User: The target is a MORN repeat variant from Gammaproteobacteria, and the binder is a nanobody, with each chain numbered sequentially from its first residue.
Target sequence: MSAKQETKIIRNEAGIKLAELEMIDGKPHGKTRQWSENGVLTLEAEMKNGQYHGPYKSWWANGNLKEVGSYREGKRVGSYQWYKPTGELWNEHSYE
Starting nanobody: EVQLVESGGGLVQAGGSLRLSCVASGINISSQMMAWYRQPPGNERDWVATIIGDGTIFADSVKGRFTVSRDNAKNTLYLQMNSLEPEDTATYYCWDWSYGIWGQGTLVTVSS

Co-folded model of the target and the binder:
Amino acid sequence: MSAKQETKIIRNEAGIKLAELEMIDGKPHGKTRQWSENGVLTLEAEMKNGQYHGPYKSWWANGNLKEVGSYREGKRVGSYQWYKPTGELWNEHSYE
Amino acid sequence: EVQLVESGGGLVQAGGSLRLSCVASGINISSQMMAWYRQPPGNERDWVATIIGDGTIFADSVKGRFTVSRDNAKNTLYLQMNSLEPEDTATYYCWDWSYGIWGQGTLVTVSS
């Protein structure tokens, strides 16, 4: 029995793409991406069985890096960094 | 600090309706990609719906019966569930994609 794969796209009322979610068997699984209304990528992450699992990056609406880290089974793991909207490292933490 | 609190669950007859609420604190949900999930008894958590901006998508099993909305002034996400079936029985959770956090859940029981 093959897994049912698809990509779900979410658009605002004006038709602008705000998110893409890779799905397997009706659950987020694989790559997920989020954009601002101006087309700036604001989130890119990996999902497994409906939970974050793997690399995680997010960006401010101005395009500057916001967060970099990883998740395992929905929880942050390893090195995780937060950046200010101006681009400077603001904080970091090692999870686990 | 960041917290999601679901409410509005309860016992309802098949064919009935419920509206669930998810009140957020510590974050402003207006800019967040948010989702509803549900966990049927003895099963894994299943995706129900996602909202970002004014855009929404739904799992096929609930499409046409459920809607998602939010009230930014109340920092609250809603799940309107209509034409409920016994298979909709589950604990319902809201989830914030950016923070990766869950609420505690609210139980919905649909009797036949």

Reply: Nobody has made or tested any of these binders; the structures are computed, and every effect on binding is a prediction.

User: Start with D54N. Asp54 is in the nanobody's CDR2, packed against the target's Glu13, so two negative charges sit close together. Does binding rise after this replacement?

Reply: No, predicted binding stays flat, and the starting design remains the parent. Asn54 still packs against Glu13, now without the like charges. The nanobody's Lys63 also no longer sits near the target's Lys8, another like-charged pair. Easing repulsion might be expected to help, so the original clash probably costs little.

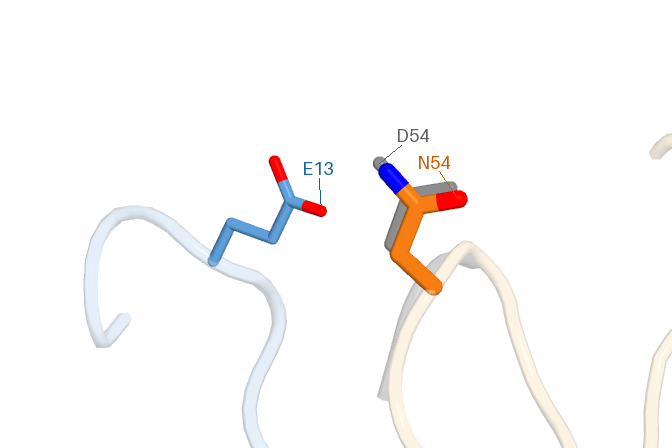
D54N beside the target's Glu13, with the old side chain in gray, the new one in orange and the target in blue. These views use one predicted model apiece and draw its polar contacts as dashes; the description keeps to bonds found in a majority of the models.

User: Next, S98G in CDR3. Ser98 makes a hydrogen bond to the target's Tyr56 through its backbone. Would this mutant be a stronger or a weaker candidate for binding?

Reply: Neither; it is predicted to be equivalent, so the parent is unchanged. Gly98 keeps the backbone hydrogen bond to Tyr56, though the nanobody's Met33 loses its packing on the target's Ala19. The likely reason is that the bond never depended on the serine side chain.

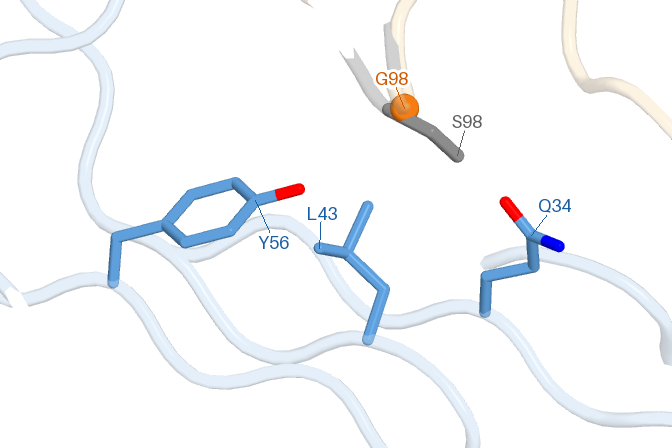
S98G, shown with the target's Gln34, Leu43 and Tyr56.

User: Now G100R, also in CDR3. Gly100 only grazes the target's Tyr71 and Gly74. True or false: relative to the parent, arginine here would favor binding?

Reply: False; it is predicted to disfavor binding by a large margin, and the parent stands. The model finds no reliable placement for this mutant, so there are no new contacts to interpret. A plausible reason is size: a long, charged side chain replaces a residue that has none.

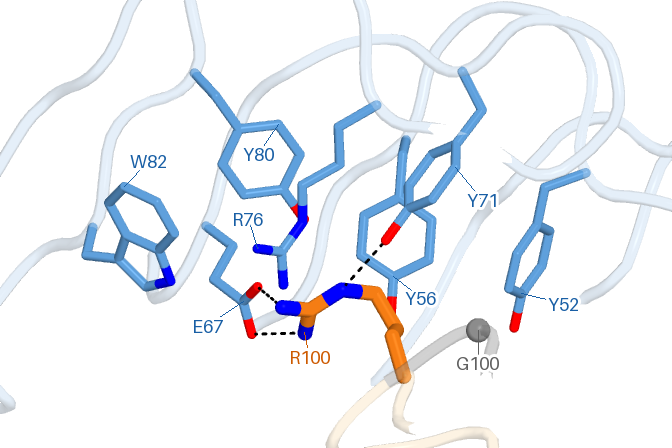
G100R, shown with the target's Tyr52, Tyr56, Glu67, Tyr71, Arg76, Tyr80 and Trp82.

User: Consider W97Y. Trp97, in CDR3, packs against the target's Leu21, Pro28, Thr32, Met47 and Tyr52, and its backbone hydrogen-bonds to Tyr52. Describe the binding consequence.

Reply: Improvement, and a large one by prediction. W97Y becomes the new parent. Yet Tyr97 packs only against Thr32, while keeping the backbone hydrogen bond to Tyr52. The proximity of the nanobody's Lys63 to the target's Lys8 also disappears. The contact list doesn't explain so large a gain; perhaps a smaller aromatic ring is simply less crowded here.

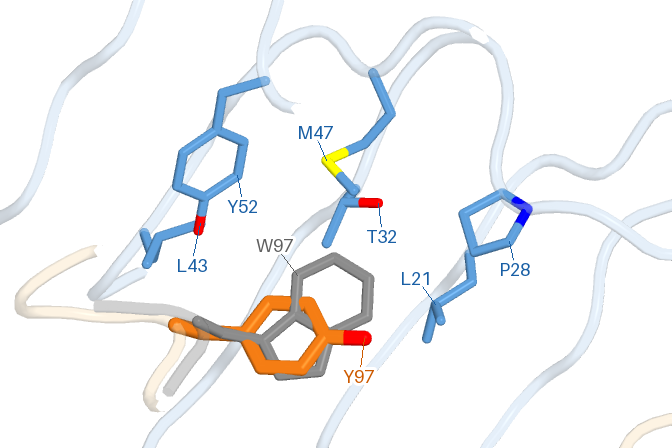
W97Y, shown with the target's Leu21, Pro28, Thr32, Leu43, Met47 and Tyr52.

User: On that parent, take S98E and Y99G together. Ser98 offers its backbone hydrogen bond to the target's Tyr56, and neighboring Tyr99 just brushes Tyr71. Should I prioritize this pair?

Reply: Yes, prioritize it; predicted binding rises, and both replacements join W97Y in the parent. Glu98 packs on the target's Lys66 and forms a salt bridge with it, despite having the like-charged Glu67 nearby. Gly99's backbone now hydrogen-bonds to Tyr56, Tyr71 and Arg76, while Glu98 no longer makes the bond to Tyr56. Elsewhere, Asp54 stops packing on the target's Asn12. Opposite charges meeting at Lys66 probably help, but the pair doesn't show how much each replacement contributes.

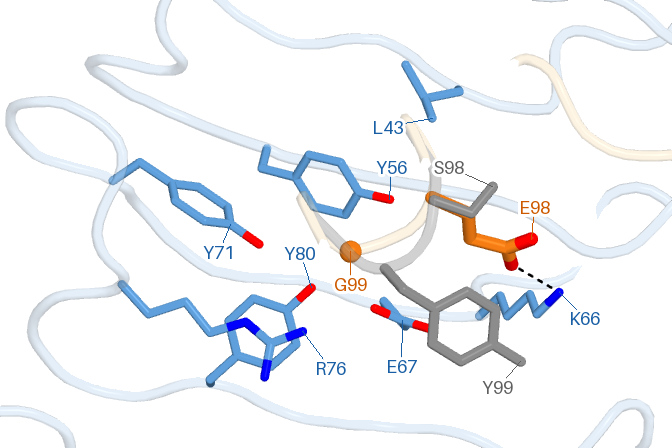
S98E and Y99G, shown with the target's Leu43, Tyr56, Lys66, Glu67, Tyr71, Arg76 and Tyr80.

User: Another pair: I57L in CDR2 with Y97D in CDR3. Ile57 packs on the target's Lys8, Ile10 and Leu21; Tyr97 packs on Thr32 and makes the backbone hydrogen bond to Tyr52. Does this mutant weaken the interaction?

Reply: Yes, it is predicted to weaken it greatly, so neither replacement is kept. The nanobody shifts on the target. Leu57 keeps Lys8 and Ile10 but loses Leu21. Asp97 hydrogen-bonds to Gln34 and Tyr52 and packs on Tyr52, but gives up Thr32. Ile52 gains packing on Ala19 and Asp54 on Asn12, while Met33 loses Ala19 and Leu21, and Trp95 loses Met47. Swapping an aromatic ring for a charge is a likely problem, though the pair can't assign the blame.

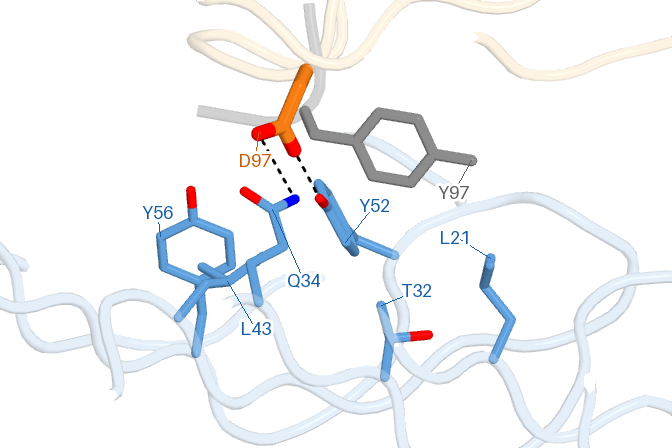
Y97D, shown with the target's Leu21, Thr32, Gln34, Leu43, Tyr52 and Tyr56.

User: Try F58Y. Phe58 is in CDR2 and has no steady contact with the target. Does binding rise?

Reply: No, predicted binding stays flat, and the parent is unchanged. Tyr58 makes only a glancing contact with the target's Lys8. The added hydroxyl appears to have too little to interact with to matter.

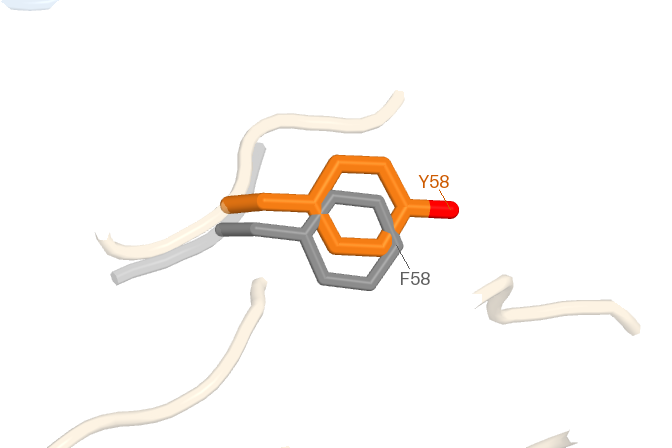
F58Y, with no target residue close enough to be drawn.

User: Back to position 54 with D54T. In the parent, Asp54 packs on the target's Glu13, negative charge near negative charge. Is this mutant a stronger or a weaker candidate?

Reply: Neither; the two look equivalent by prediction, so Asp54 stays. Thr54 barely reaches Glu13, and the like-charge pairing is gone. Less packing and less repulsion may roughly cancel.

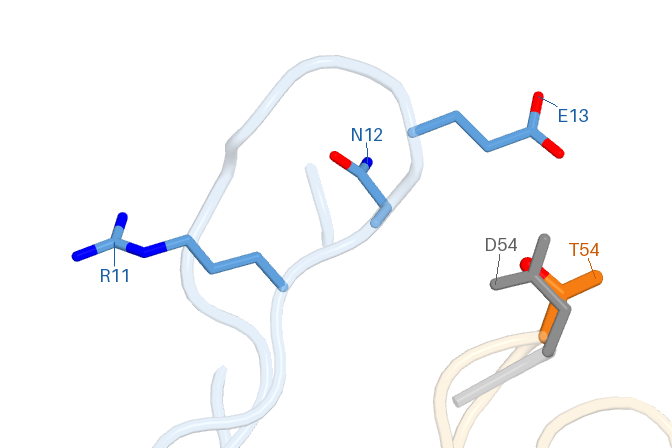
D54T, shown with the target's Arg11, Asn12 and Glu13.

User: Then G99L. Gly99's backbone hydrogen-bonds to the target's Tyr56, Tyr71 and Arg76. True or false: leucine would favor binding relative to the parent?

Reply: False; binding is predicted to be unaffected, and Gly99 is retained. Leu99 loses all three backbone hydrogen bonds and only skims Tyr71. Meanwhile, the nanobody's Glu44, in the framework, gains a salt bridge with the target's Lys27. That new charge pairing may offset the loss.

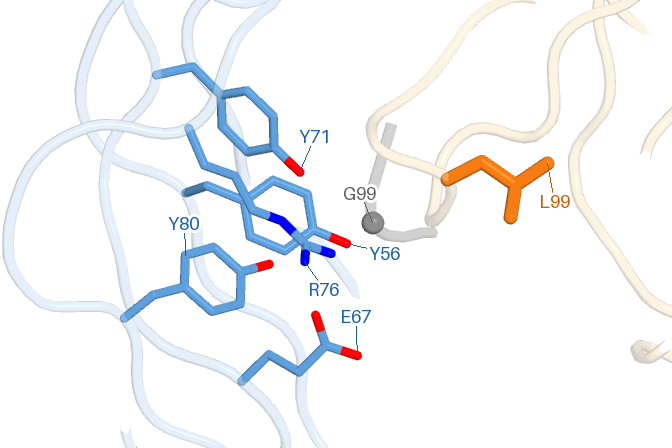
G99L, shown with the target's Tyr56, Glu67, Tyr71, Arg76 and Tyr80.

User: What about D54Q? It replaces the same Asp54, packed beside the target's Glu13, with a longer, neutral side chain. A verdict on the binding consequence?

Reply: None, according to the prediction; the parent is kept. Gln54 has only slight contact with Glu13, and Thr50 loses its packing on the target's Ile10. As with asparagine and threonine, removing the charge brings no predicted benefit.

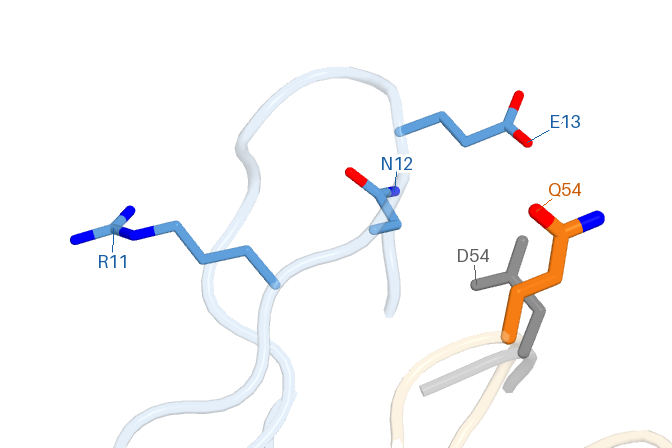
D54Q, shown with the target's Arg11, Asn12 and Glu13.

User: Now G100N. Gly100 lightly touches the target's Tyr52 and Tyr71. Should I prioritize this replacement?

Reply: Yes, prioritize it; predicted binding rises, and G100N enters the parent. Asn100 packs on Tyr52 and Tyr71, and its side chain hydrogen-bonds to the backbone of Gly74. Glu44 also gains a salt bridge with Lys27, Trp47 packs on Leu21, and Asp54 packs on Asn12. In exchange, Gly99 loses its backbone hydrogen bonds to Tyr56 and Tyr71. A compact polar side chain probably suits this spot because it adds contacts without much bulk.

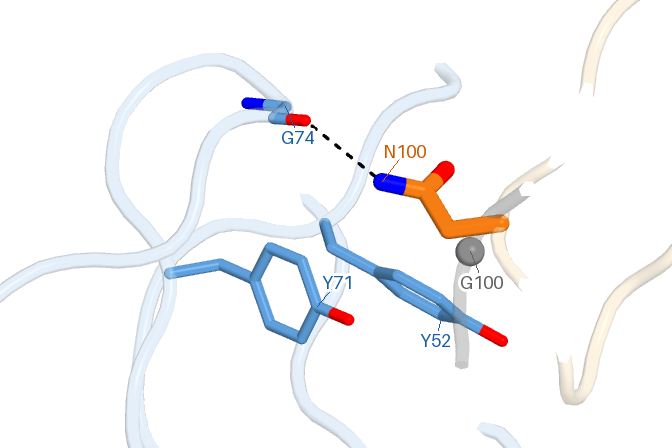
G100N, shown with the target's Tyr52, Tyr71 and Gly74.

User: Put F58Y on this new parent, where Phe58 has a slight contact with the target's Lys8. Does it weaken the interaction?

Reply: No, the interaction is predicted to be essentially unaffected, and Phe58 stays. Tyr58 has the same slight contact with Lys8, while Ile57 loses its packing on Leu21. Position 58 seems too peripheral for the hydroxyl to count.

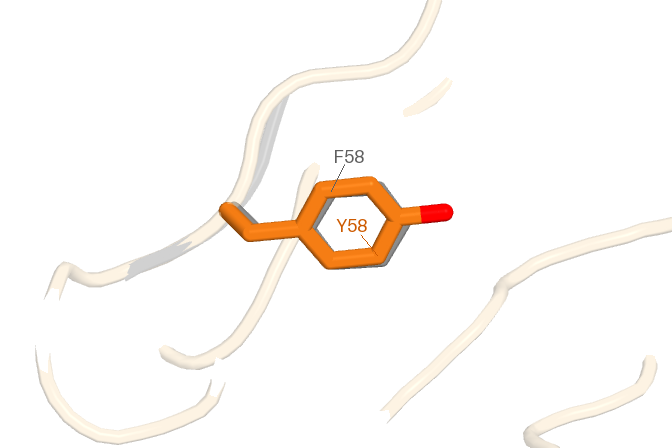
F58Y on the parent carrying G100N, with no target residue close enough to be drawn.

User: Combine T50A in CDR2 with Y97D in CDR3. Thr50 packs on the target's Ile10; Tyr97 packs on Thr32 and holds Tyr52 through its backbone. Does binding rise?

Reply: No, it is predicted to fall sharply, and the parent keeps both original residues. Ala50 barely meets Ile10. Asp97 hydrogen-bonds to Gln34 and Tyr52 but loses the packing on Thr32. Around them, Met33 loses Ala19, while Trp47 and Ile57 both lose Leu21. Losing the aromatic ring at 97 is again a reasonable suspect, but T50A could contribute.

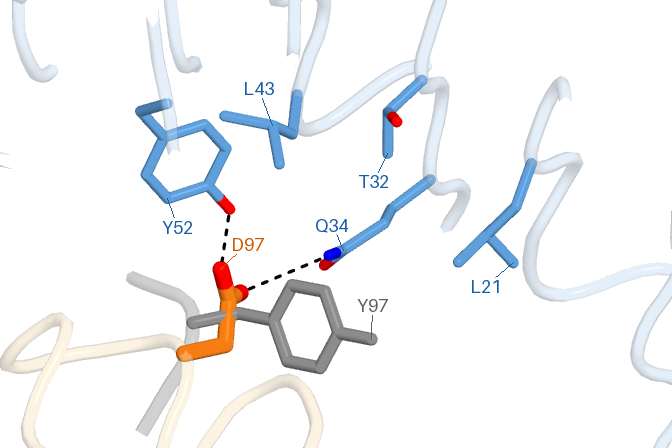
Y97D, shown with the target's Leu21, Thr32, Gln34, Leu43 and Tyr52.

User: Next is N100Y. Asn100 packs on the target's Tyr52 and Tyr71, and its side chain hydrogen-bonds to Gly74's backbone. Is the tyrosine mutant a stronger or a weaker candidate?

Reply: Weaker, by prediction, so Asn100 stays. Tyr100 packs only on Tyr71, losing Tyr52 and the bond to Gly74. Trp47 also loses Leu21, and the nanobody's Asp60 loses a salt bridge with Lys8 along with its like-charge proximity to Glu6. The larger ring probably fits less well than the compact amide.

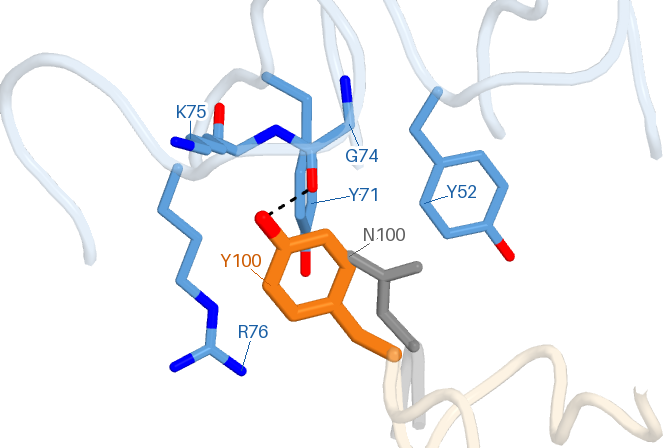
N100Y, shown with the target's Tyr52, Tyr71, Gly74, Lys75 and Arg76.

User: Consider T50M alone. Thr50 packs on the target's Ile10. True or false: methionine would favor binding relative to the parent?

Reply: False; it is predicted to disfavor binding strongly, and Thr50 is kept. Met50 packs on Leu21 instead of Ile10. Met33 loses both Ala19 and Leu21, Trp47 loses Leu21, and Lys63 comes near the like-charged Lys8. The longer side chain probably crowds out its neighbors' contacts.

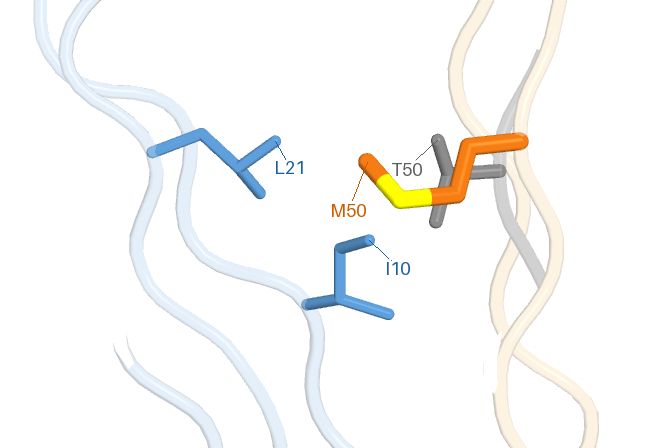
T50M, shown with the target's Ile10 and Leu21.

User: Finally, I52P with G55W, both in CDR2. Ile52 packs on the target's Ile10, Leu18 and Gln34; Gly55 just touches Ile10 and Arg11. A verdict on the consequence?

Reply: Decline, and a steep one by prediction; neither replacement is adopted. The model can't settle on a binding arrangement, so no new contacts can be trusted. Proline's rigidity and tryptophan's bulk are both plausible causes, and the pair can't separate them.

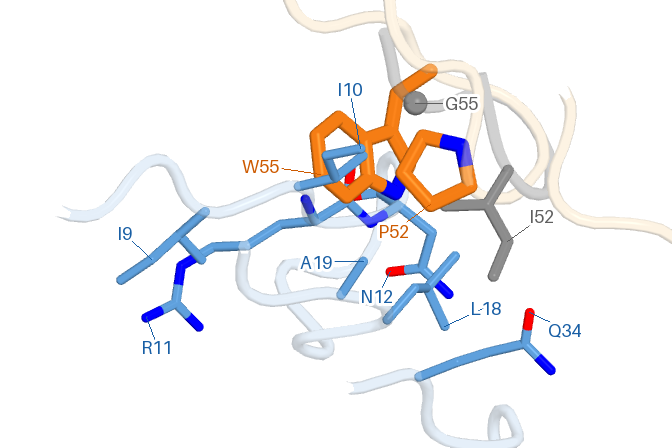
G55W and I52P laid onto the earlier design's pose, shown with the target's Ile9, Ile10, Arg11, Asn12, Leu18, Ala19 and Gln34.

User: Which design ends up best?

Reply: The parent carrying W97Y, S98E, Y99G and G100N, which is predicted to bind far better than the starting design.
Final nanobody: EVQLVESGGGLVQAGGSLRLSCVASGINISSQMMAWYRQPPGNERDWVATIIGDGTIFADSVKGRFTVSRDNAKNTLYLQMNSLEPEDTATYYCWDYEGNIWGQGTLVTVSS

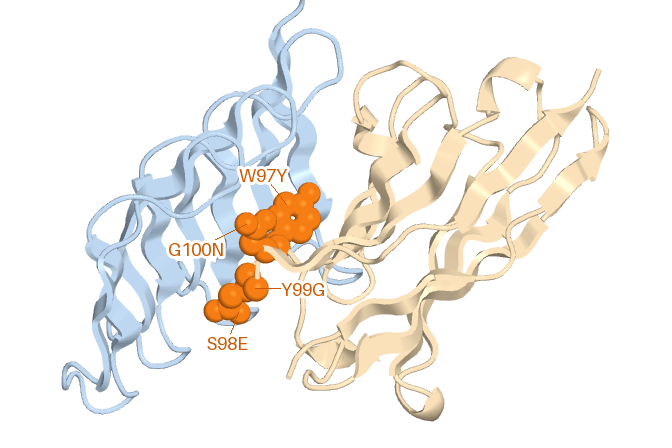
The whole complex, with the target in pale blue, the nanobody in pale orange, and the side chains at W97Y, S98E, Y99G and G100N as orange spheres.

User: So what does this target want from a binder?

Reply: The predictions favor a nonpolar core ringed by matched charges. In the final model, Met33, Trp47, Ile52 and Ile57 cover a patch that includes the target's Ile10, Ala19 and Leu21, while Trp95 packs on Met47 and Tyr52. Keep Thr50 beside Ile10: methionine is predicted to be much worse, and alanine was tried only in a failing pair. Avoid proline at 52 combined with tryptophan at 55.

In CDR3, position 97 favors tyrosine over tryptophan. Aspartate there appears only in two strongly unfavorable pairs, so it is suspect rather than proven harmful. Position 100 favors a small polar side chain; asparagine improves on glycine, whereas arginine on the starting design and tyrosine on the later parent are both predicted to be worse.

For charge, Glu98 faces Lys66, although its benefit was never separated from Y99G. Glu44 and Asp46 pair with Lys27, and Asp60 with Lys8; those three weren't varied, so their importance is inferred from contacts alone.

Other positions look forgiving. Asparagine, threonine and glutamine at 54, tyrosine at 58 and leucine at 99 all leave predicted binding about level. The predictions favor spending changes where a side chain can gain a well-fitting contact, and avoiding bulk or misplaced charge.